# Computed effects of antibody substitutions against the ATP synthase epsilon chain

Target, ATP synthase epsilon chain from Clostridiaceae: MKEIILNIITPEKKFFSGTITKLITEDKEGSLGILPGHMSMVKSLLPHICTFKTKEEKEMKAFISSGILKVDKGSIDILCDSAEWPEDIDVNRAKKAQERAEERIKTMPEGTDIKRAELALKRALIRTKIRNI

Starting design, an antibody Fv with heavy chain (HC) and light chain (LC): VH: QVQLQQSGAELMKPGASVKISCKATGYTITDGNMAWVKQRPGHGLEWIGEINPENGKTNYNEKFKGKATFTADTSSNTAYMQLSSLTSEDSAVYYCARAGSILKTMFYWGQGTTLTVSS VL: DIQMTQTTSSLSASLGDRVTISCRASQDVSYALNWYQQKPDGTVKLLIYYADNLFSGVPSRFSGSGSGTDYSLTISNLEQEDIATYFCQQTFSYPLTFGGGTKLEIK

Predicted starting complex, target first:
């Protein structure tokens, strides 16, 4: 069995550390699948549902905010602004954030940073989705 | 109120080139991507590609590389698509759409431009 | 490239019916799935984004569902103005791709 070490790190804590057999993550170009033996790389991540399988065959999912992925032989490091397990997400707060962000995109009030509003919308959508699996 | 107004229908001969315009009102085109979509009768919708008008970067569907060229004029708030070396396979309705840079969702669509290429 | 399949190309229903239109992706698109409505005059509008989020101004009789590779658009209480062709689209990876469309007619 091929294995690789995953570390998910936020400014506050090491959110996850363990041995995995597969990681699915996301950058601005789309899905990234990482298996043991993957070539070294560094990528910027968008907010997404991060999925990984432990060596015990347990499938795990987490909200990962914007961050940096570093793959180096034997390890995967995700350094992100925040990470949340599905059970820790406040769905009502996420839905309210979604409504605010969509309204900014729809009405485009003067001085609106549309890209920031879309990022906020994506974070809210992901939080809502992963919590309601 | 976001609106995308496309140029009118075109009748063209094979081998010619055509330039379709997409004028935006209600927002500034540098605030998102402009996507282009082809619809042939009976063939559904095909994503041709997109342009980021802020920096001019393009992303073409490989199928349309060499066929389509995107440009944008920020001073007129207008995006353009040029189709070259026209053939009957280029006869279609072409849409522009305001796409989000992050979600890539096409939130608002132009009315469509009918292109007919006759031999 | 991710292929999007709408196996039903044409669908007839009566006013007041509940209809469901299916869309299948050739790989997991992680909710990055939109639905568009094209009226007979060619007008195209966004209905649903990110699998199940109703865009502002779209009637609540429209809803989206699904995950992974399988997604659906549901129209409850069908009205005359719902005569249109419905397209799904994945936005998970480039190139962005559409389903073949499902034409809805009132019988």
């Amino acid at each position: 069995m091929k294995e690789i070490i995953l570390n998910i790190i936020t400014p506050e804590k090491k959110f996850f550390s363990g041995t995995i057999t597969k990681l699915i993550t996301e950058d601005k170009e789309g899905s990234l699948g990482i298996l043991p033996g993957h070539m070294s790389m560094v990528k910027s991540l968008l907010p997404h549902i991060c999925t990984f399988k432990t060596k015990e065959e347990k499938e795990m999912k987490a909200f990962i905010s914007s961050g940096i992925l570093k793959v180096d032989k034997g390890s995967i490091d995700i350094l992100c602004d925040s990470a949340e397990w599905p059970e820790d997400i406040d769905v009502n707060r996420a839905k309210k954030a979604q409504e605010r962000a969509e309204e900014r995109i729809k009405t485009m009030p003067e001085g609106t940073d549309i890209k920031r509003a879309e990022l906020a919308l994506k974070r809210a959508l992901i939080r809502t989705k992963i919590r309601n699996i | 109120q976001v609106q995308l107004q496309q140029s009118g229908a075109e009748l063209m001969k094979p081998g010619a080139s055509v330039k379709i315009s997409c004028k935006a009102t209600g927002y500034t085109i540098t605030d998102g991507n402009m996507a282009w979509v082809k619809q042939r009768p009976g063939h559904g919708l095909e994503w041709i590609g997109e342009i980021n008008p802020e920096n001019g970067k393009t992303n073409y569907n490989e199928k349309f590389k060499g066929k389509a060229t995107f440009t944008a004029d920020t001073s007129s708030n207008t995006a353009y698509m040029q189709l070259s070396s026209l053939t009957s396979e280029d006869s279609a309705v072409y849409y522009c759409a305001r796409a989000g840079s992050i979600l890539k969702t096409m939130f608002y669509w132009g009315q469509g431009t009918t292109l007919t290429v006759s031999s | 490239d991710i292929q999007m399949t709408q196996t039903t190309s044409s669908l007839s229903a009566s006013l007041g019916d509940r209809v469901t239109i299916s869309c299948r992706a050739s790989q997991d698109v992680s909710y990055a799935l939109n639905w568009y409505q094209q009226k007979p005059d060619g007008t195209v509008k966004l209905l649903i984004y990110y699998a199940d989020n109703l865009f502002s101004g779209v009637p609540s009789r429209f809803s989206g569902s699904g995950s992974g590779t399988d997604y659906s658009l549901t129209i409850s209480n069908l009205e005359q103005e719902d005569i249109a062709t419905y397209f799904c689209q994945q936005t998970f990876s480039y190139p962005l791709t559409f389903g073949g469309g499902t034409k809805l007619e009132i019988k």

No binding measurements stand behind this document; every structure and every effect in it is computed. Residues are numbered sequentially along each chain.

## 1. LC Y31M with LC Y50L

The first step makes two substitutions in the light chain, Y31M in CDR-L1 and Y50L in CDR-L2. In the starting design, which is the first reference, LC Tyr31 lies against target Lys129, and LC Tyr50 covers target Leu125, Ile126 and Lys129.

What is predicted to happen to binding with Y31M and Y50L together is that it drops steeply. LC Met31 only grazes Lys129, and LC Leu50 keeps Leu125 alone. The likely reason is the loss of aromatic surface around Lys129, though the pair does not show which substitution costs more. The reference stays the starting design.

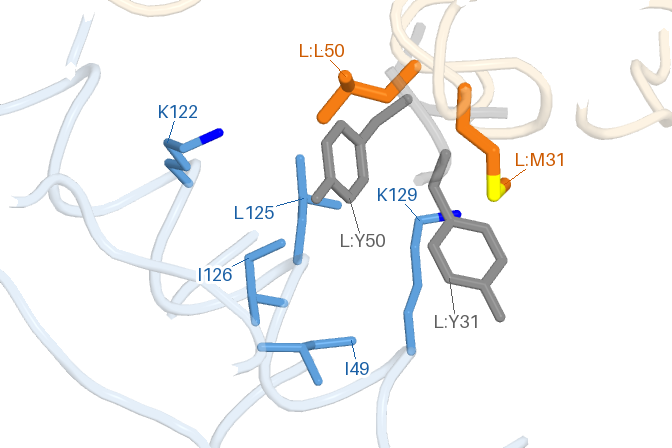
LC Y31M and Y50L, with the old side chains in gray, the new ones in orange and target residues, including Leu125, Ile126 and Lys129, in blue. These views use one predicted model apiece and draw its polar contacts as dashes; some don't hold up in repeat predictions, and the text doesn't count them.

## 2. HC G100E with LC S93T

This step pairs G100E in CDR-H3 with S93T in CDR-L3. HC Gly100 makes only slight contact with target Glu118, and LC Ser93 is similarly marginal against target Glu29.

The predicted affinity of the G100E and S93T variant, set against the reference, comes out behind. HC Glu100 now rests against Glu118, acid facing acid, while LC Thr93 touches Glu29 as lightly as serine did. The hydrogen bond from the side chain of HC Lys104 to the backbone of target Lys28 also disappears. Charge repulsion at Glu118 is a plausible cause, but the two substitutions are not separated. The reference is unchanged.

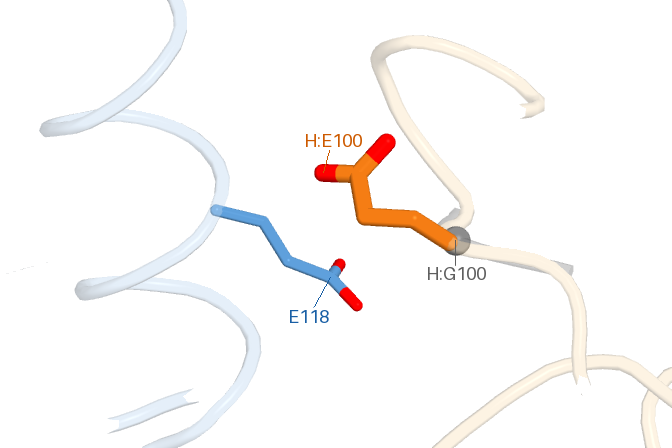
HC G100E beside target Glu118.

## 3. LC F92L

A single substitution, F92L, falls in CDR-L3. In the reference, LC Phe92 sits against target Ser31.

As a result of F92L, predicted affinity toward the target is gained, and by a large margin. LC Leu92 contacts both Glu26 and Ser31. Beside it, the side chain of LC Ser93 now hydrogen-bonds to the backbone of Ser31, and LC Tyr94 pairs backbone to backbone with target Glu29. The smaller leucine probably lets the loop settle closer to this edge of the target. LC F92L is carried forward in the new reference.

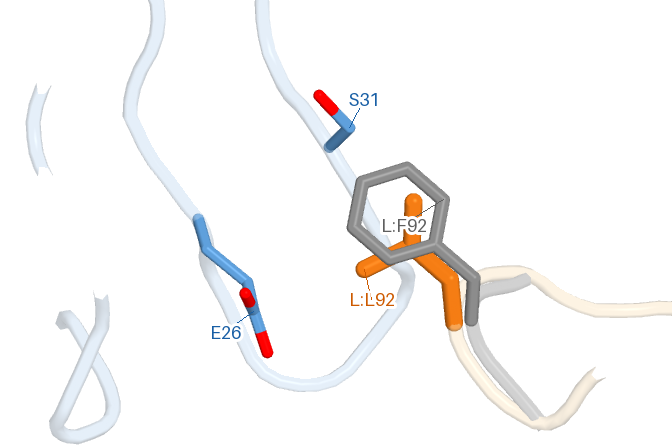
LC F92L beside target Glu26 and Ser31.

## 4. LC Y31D

This step returns to CDR-L1 with Y31D. In the reference, LC Tyr31 covers target Ile49 and Lys129.

Carrying Y31D, the binder is expected to attach to the target much less firmly. LC Asp31 does form a salt bridge with Lys129, but LC Asp52 loses its own salt bridge to that lysine, and the contact with Ile49 is gone. The new charge pair thus seems to replace an existing one while giving up aromatic surface. The reference keeps LC Tyr31.

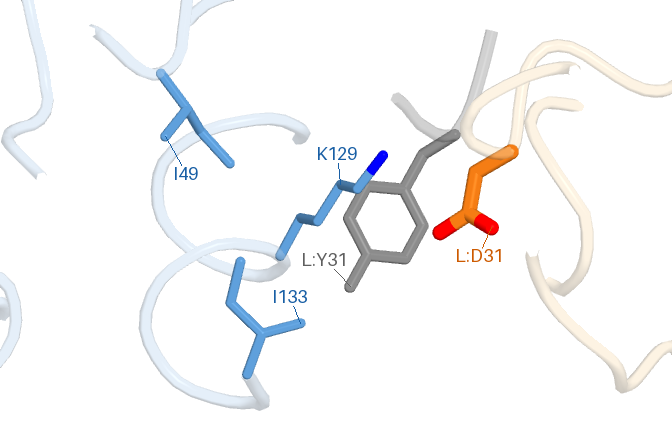
LC Y31D beside target Ile49, Lys129 and Ile133.

## 5. LC L92S

The substitution here is L92S in CDR-L3, where LC Leu92 rests on target Glu26 and Ser31.

Now, when it comes to L92S, binding to the target is predicted to get worse. LC Ser92 merely brushes Glu29, Gly30 and Ser31, and the neighboring hydrogen bonds from LC Ser93 and LC Tyr94 are lost. Serine is probably too small and too polar to fill the space leucine occupies. The reference keeps LC Leu92.

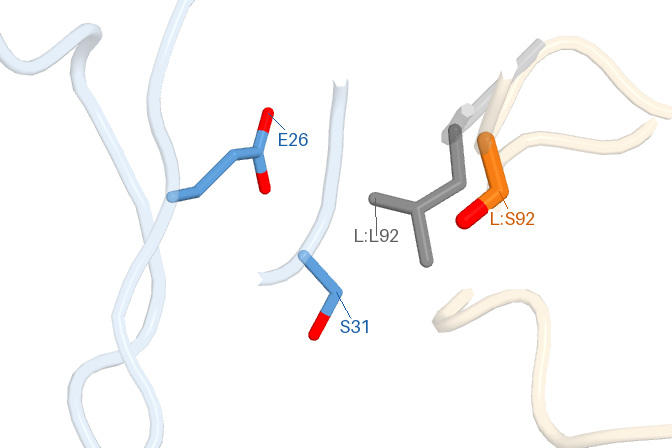
LC L92S beside target Glu26 and Ser31.

## 6. HC P53A with HC G100N

Two heavy-chain substitutions come together, P53A in CDR-H2 and G100N in CDR-H3. HC Pro53 has no lasting contact with the target, and HC Gly100 only skims Glu118.

What is predicted to happen to binding with P53A and G100N is that it goes up. HC Asn100 now lies against Glu118, while HC Ala53 remains without a steady contact. Some contacts elsewhere are given up, including those of HC Tyr27 and HC Arg98 with target Met108. An uncharged polar side chain plausibly suits the space beside Glu118, but the pair leaves the credit undivided. Both substitutions join the reference.

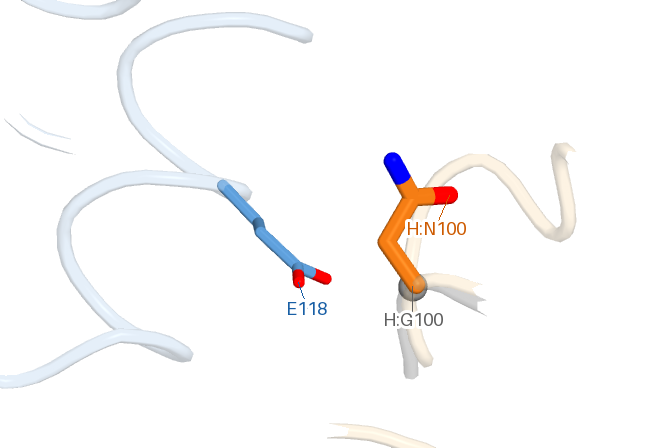
HC G100N beside target Glu118.

## 7. HC I102L with LC S30P

This step combines I102L in CDR-H3 with S30P in CDR-L1. HC Ile102 packs among target Lys115, Glu118, Leu119 and Lys122, and its backbone hydrogen-bonds to Glu118. LC Ser30 is only marginally near Ile49.

The I102L and S30P variant, set against the reference, is predicted to come out behind. HC Leu102 shifts toward target Leu46, and its backbone bonds to Lys122 instead of Glu118. HC Ser101 also loses its hydrogen bonds to Glu118; LC Pro30 still makes only faint contact. Leucine's different branching may disturb the loop, although the proline could contribute. Neither substitution is kept.

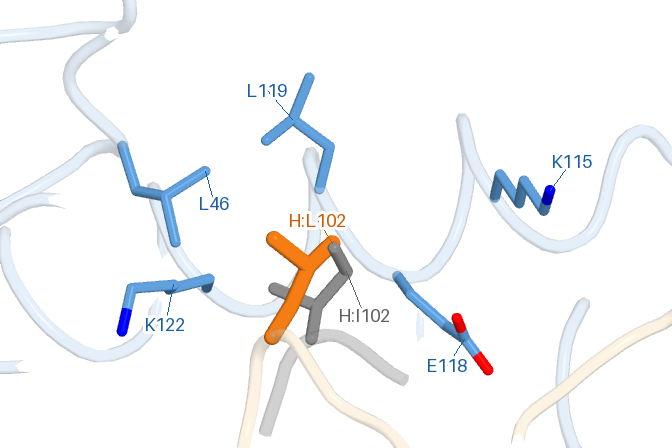
HC I102L beside target Leu46, Lys115, Glu118, Leu119 and Lys122.

## 8. HC I102K

The same CDR-H3 position now receives I102K alone. The isoleucine being replaced sits among Lys115, Glu118, Leu119 and Lys122 of the target.

As a result of I102K, a large part of the affinity toward the target is predicted to be lost. HC Lys102 still lies along Leu46, Glu118, Leu119 and Lys122, but its backbone bond to Glu118 is gone, as are those of HC Ser101. A positive charge placed near target lysines, where a greasy side chain had been, is the probable problem. The reference keeps HC Ile102.

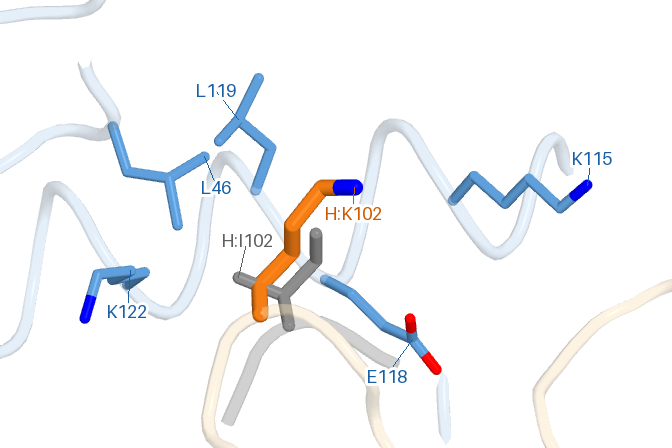
HC I102K beside target Leu46, Lys115, Glu118, Leu119 and Lys122.

## 9. HC I102Y with LC Y31D

Here I102Y in CDR-H3 is joined by Y31D in CDR-L1. HC Ile102 has the contacts just described, and LC Tyr31 covers target Ile49, Lys129 and Ile133.

Carrying I102Y and Y31D, the binder is modelled as attaching far less firmly. HC Tyr102 reaches Leu46, Glu118, Leu119 and Lys122 without the backbone bond to Glu118. LC Asp31 again takes over the salt bridge to Lys129 from LC Asp52, and LC Leu92 loses its contacts. Since Y31D alone is already predicted to be very costly, the share due to HC Tyr102 remains unknown. The reference stands.

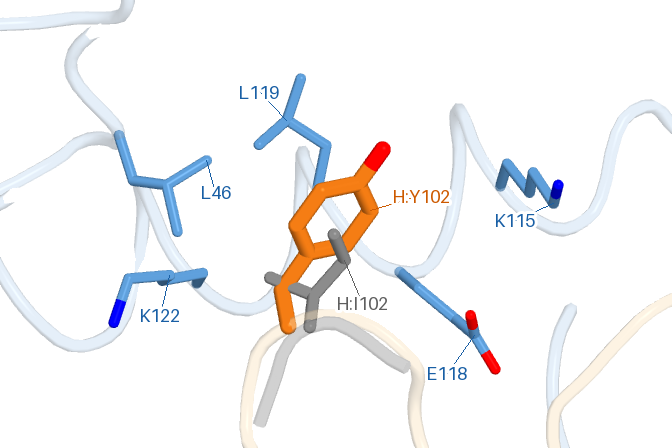
HC I102Y beside target Leu46, Lys115, Glu118, Leu119 and Lys122.

## 10. LC D52G with LC N53D

Two adjacent CDR-L2 residues change, D52G and N53D. In the reference, LC Asp52 forms a salt bridge with target Lys129, and LC Asn53 hydrogen-bonds to target Gln98.

Now, when it comes to D52G with N53D, binding to the target is predicted to stay about where it was. LC Gly52 hardly reaches Lys129, but LC Asp53 takes up the salt bridge and retains the bond to Gln98, despite lying near the like-charged Glu102. The acid has in effect moved one position along, which may explain the even result. The pair is not carried forward.

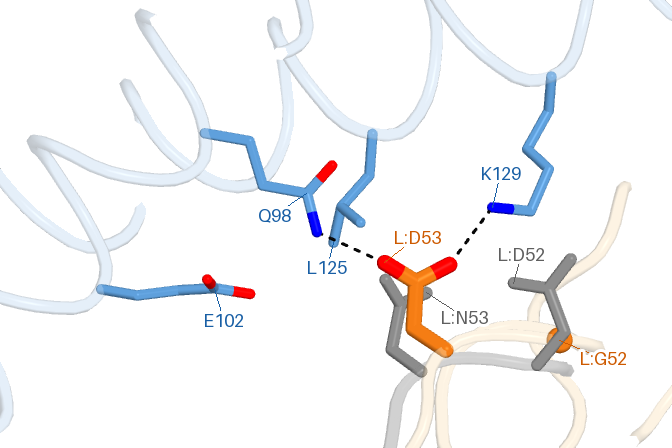
LC D52G and N53D beside target Gln98, Glu102, Leu125 and Lys129.

## 11. HC S101F

The substitution is S101F in CDR-H3. HC Ser101 hydrogen-bonds to target Glu118 through both its backbone and its side chain.

What is predicted to happen to binding with S101F is that it goes up. HC Phe101 keeps the backbone bond and lays its ring on target Ile114 and Lys115, while HC Glu54 gains a salt bridge with Lys115. The added aromatic surface likely outweighs the lost side-chain bond. HC S101F joins the reference.

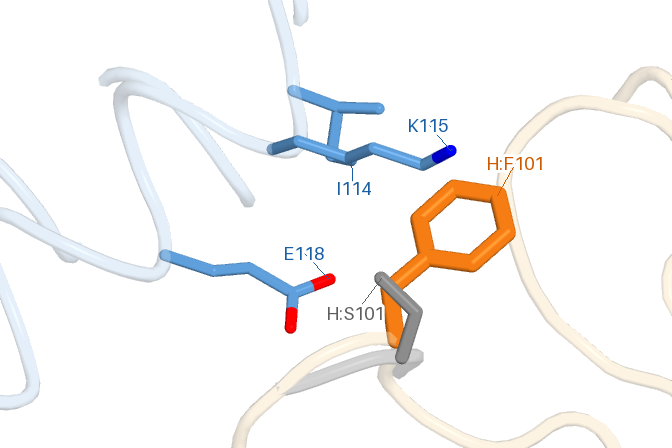
HC S101F beside target Ile114, Lys115 and Glu118.

## 12. HC L103Y with LC S93Y

This step pairs L103Y in CDR-H3 with S93Y in CDR-L3. HC Leu103 packs against target Leu121, Lys122 and Leu125; the side chain of LC Ser93 bonds to the backbone of Ser31.

The affinity of the L103Y and S93Y variant, set against the reference, is predicted to come out far behind. HC Tyr103 retains Leu121 but trades Lys122 and Leu125 for Glu118. LC Tyr93 leans on Gly30 and Ser31 without the hydrogen bond, and the bonds from HC Lys104 and LC Tyr94 also vanish. Both larger side chains may crowd their surroundings, but their costs cannot be separated. The reference is unchanged.

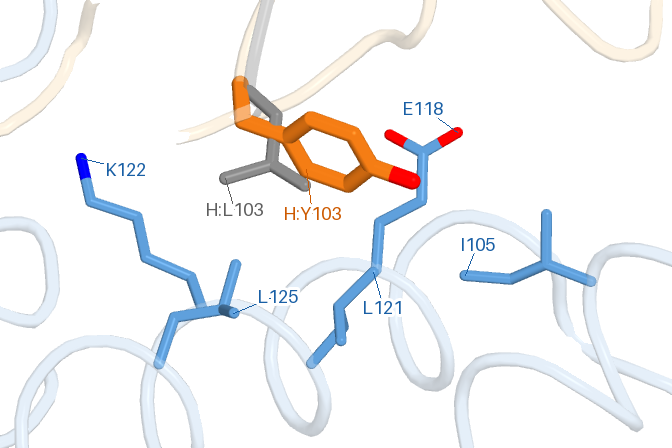
HC L103Y beside target Ile105, Glu118, Leu121, Lys122 and Leu125.

## 13. LC L92F

L92F puts phenylalanine back into CDR-L3, now in the presence of the heavy-chain substitutions. LC Leu92 contacts target Glu26 and Ser31.

As a result of L92F, predicted affinity toward the target is lost. LC Phe92 keeps Ser31 but not Glu26, and the hydrogen bonds of LC Ser93 and LC Tyr94 disappear. This mirrors step 3, again suggesting that the bulkier ring holds the loop away. LC Leu92 stays in the reference.

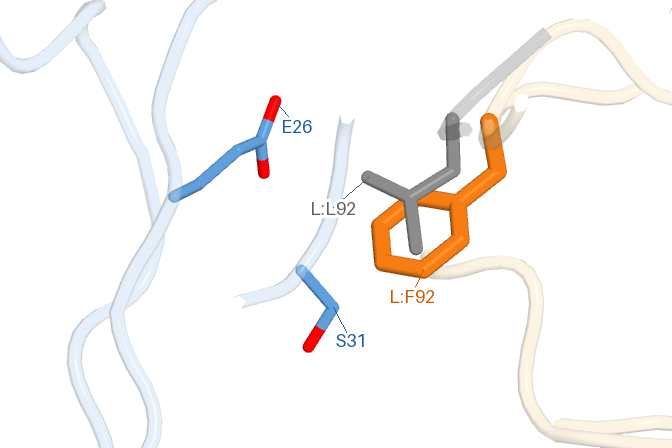
LC L92F beside target Glu26 and Ser31.

## 14. LC Y50E

In CDR-L2, Y50E replaces a tyrosine that lies over target Leu125 and Lys129.

Carrying Y50E, the binder is expected to attach to the target less firmly. LC Glu50 still touches Leu125, and its backbone hydrogen-bonds to Lys129, but no salt bridge to that lysine appears. The missing aromatic surface is the likeliest cost. The reference keeps LC Tyr50.

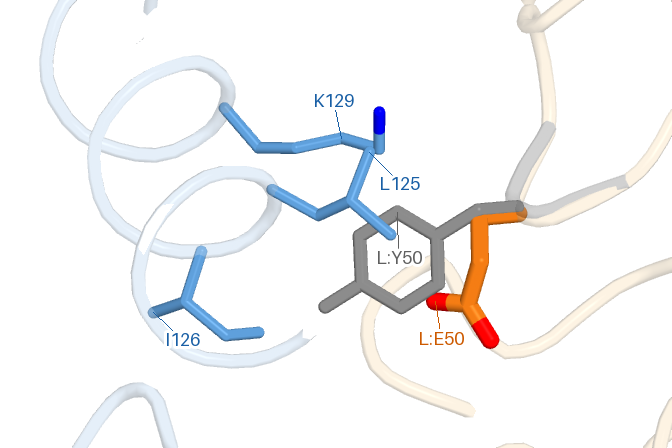
LC Y50E beside target Leu125, Ile126 and Lys129.

## 15. LC Y31F

Y31F, in CDR-L1, removes only the hydroxyl of LC Tyr31, which covers target Ile49 and Lys129.

Now, when it comes to Y31F, binding to the target is predicted to remain about level. LC Phe31 holds both contacts and adds Ile133. The ring, rather than the hydroxyl, therefore seems to matter here. With no clear gain, the reference keeps tyrosine.

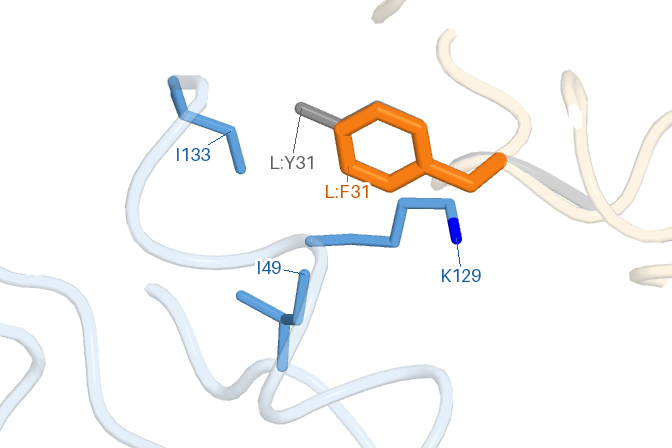
LC Y31F beside target Ile49, Lys129 and Ile133.

## 16. LC L92Y

L92Y brings a second aromatic side chain to this CDR-L3 position, where LC Leu92 rests on target Glu26 and Ser31.

What is predicted to happen to binding with L92Y is that it goes down. LC Tyr92 touches the same residues, and nothing else in the listed contacts changes, so they do not explain the loss. The reference keeps leucine.

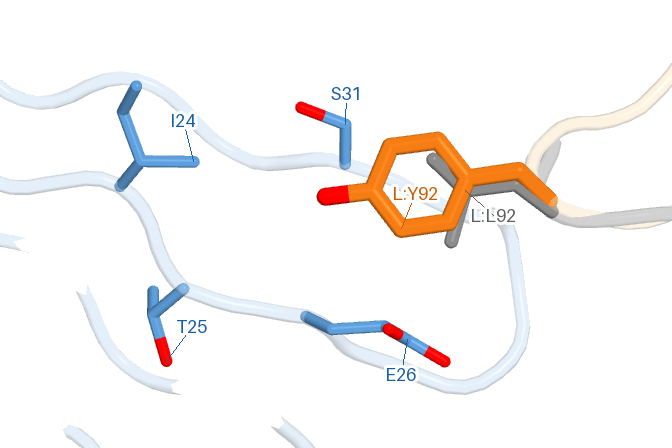
LC L92Y beside target Ile24, Thr25, Glu26 and Ser31.

## The final design

The overall best is the reference from step 11, carrying LC F92L and HC P53A, G100N and S101F. It is predicted to bind far better than the starting design.

Final design, HC and LC: VH: QVQLQQSGAELMKPGASVKISCKATGYTITDGNMAWVKQRPGHGLEWIGEINAENGKTNYNEKFKGKATFTADTSSNTAYMQLSSLTSEDSAVYYCARANFILKTMFYWGQGTTLTVSS VL: DIQMTQTTSSLSASLGDRVTISCRASQDVSYALNWYQQKPDGTVKLLIYYADNLFSGVPSRFSGSGSGTDYSLTISNLEQEDIATYFCQQTLSYPLTFGGGTKLEIK

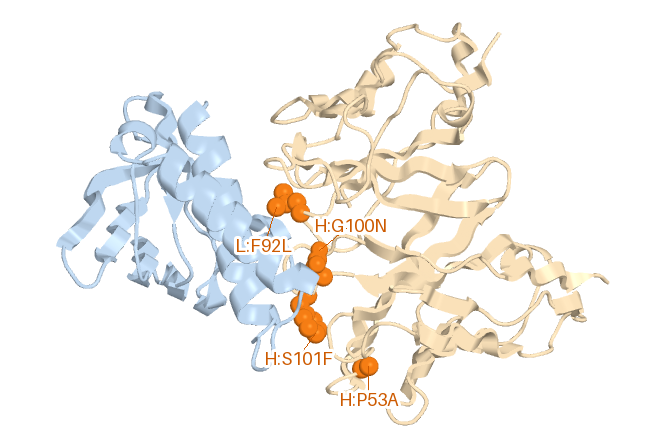
The whole final complex, with the target in pale blue, the binder in pale orange and the side chains that differ from the start as orange spheres.

## What this target wants from a binder

The predictions favor a mid-sized aliphatic side chain at LC 92, against Glu26 and Ser31: leucine outranks phenylalanine, tyrosine and serine. Around target Lys129, they favor an aromatic ring at LC 31, where tyrosine and phenylalanine are equivalent and aspartate is very costly. Tyrosine is also preferred at LC 50 over glutamate, and probably over leucine, which was tried only in a pair. An acid at LC 52 or 53 can serve Lys129, judging by the even result of exchanging them.

On the heavy chain, the predictions favor phenylalanine at 101, over Ile114 and Lys115, and isoleucine at 102. Lysine at 102 is clearly disfavored; leucine and tyrosine look poor there, but only alongside other substitutions. Near Glu118, asparagine at HC 100 belongs to a favorable pair and glutamate to an unfavorable one, so avoiding a second acid is sensible but unproven. Leucine at HC 103 and serine at LC 93 are best left alone, with the same caution, since their replacements were never tested singly.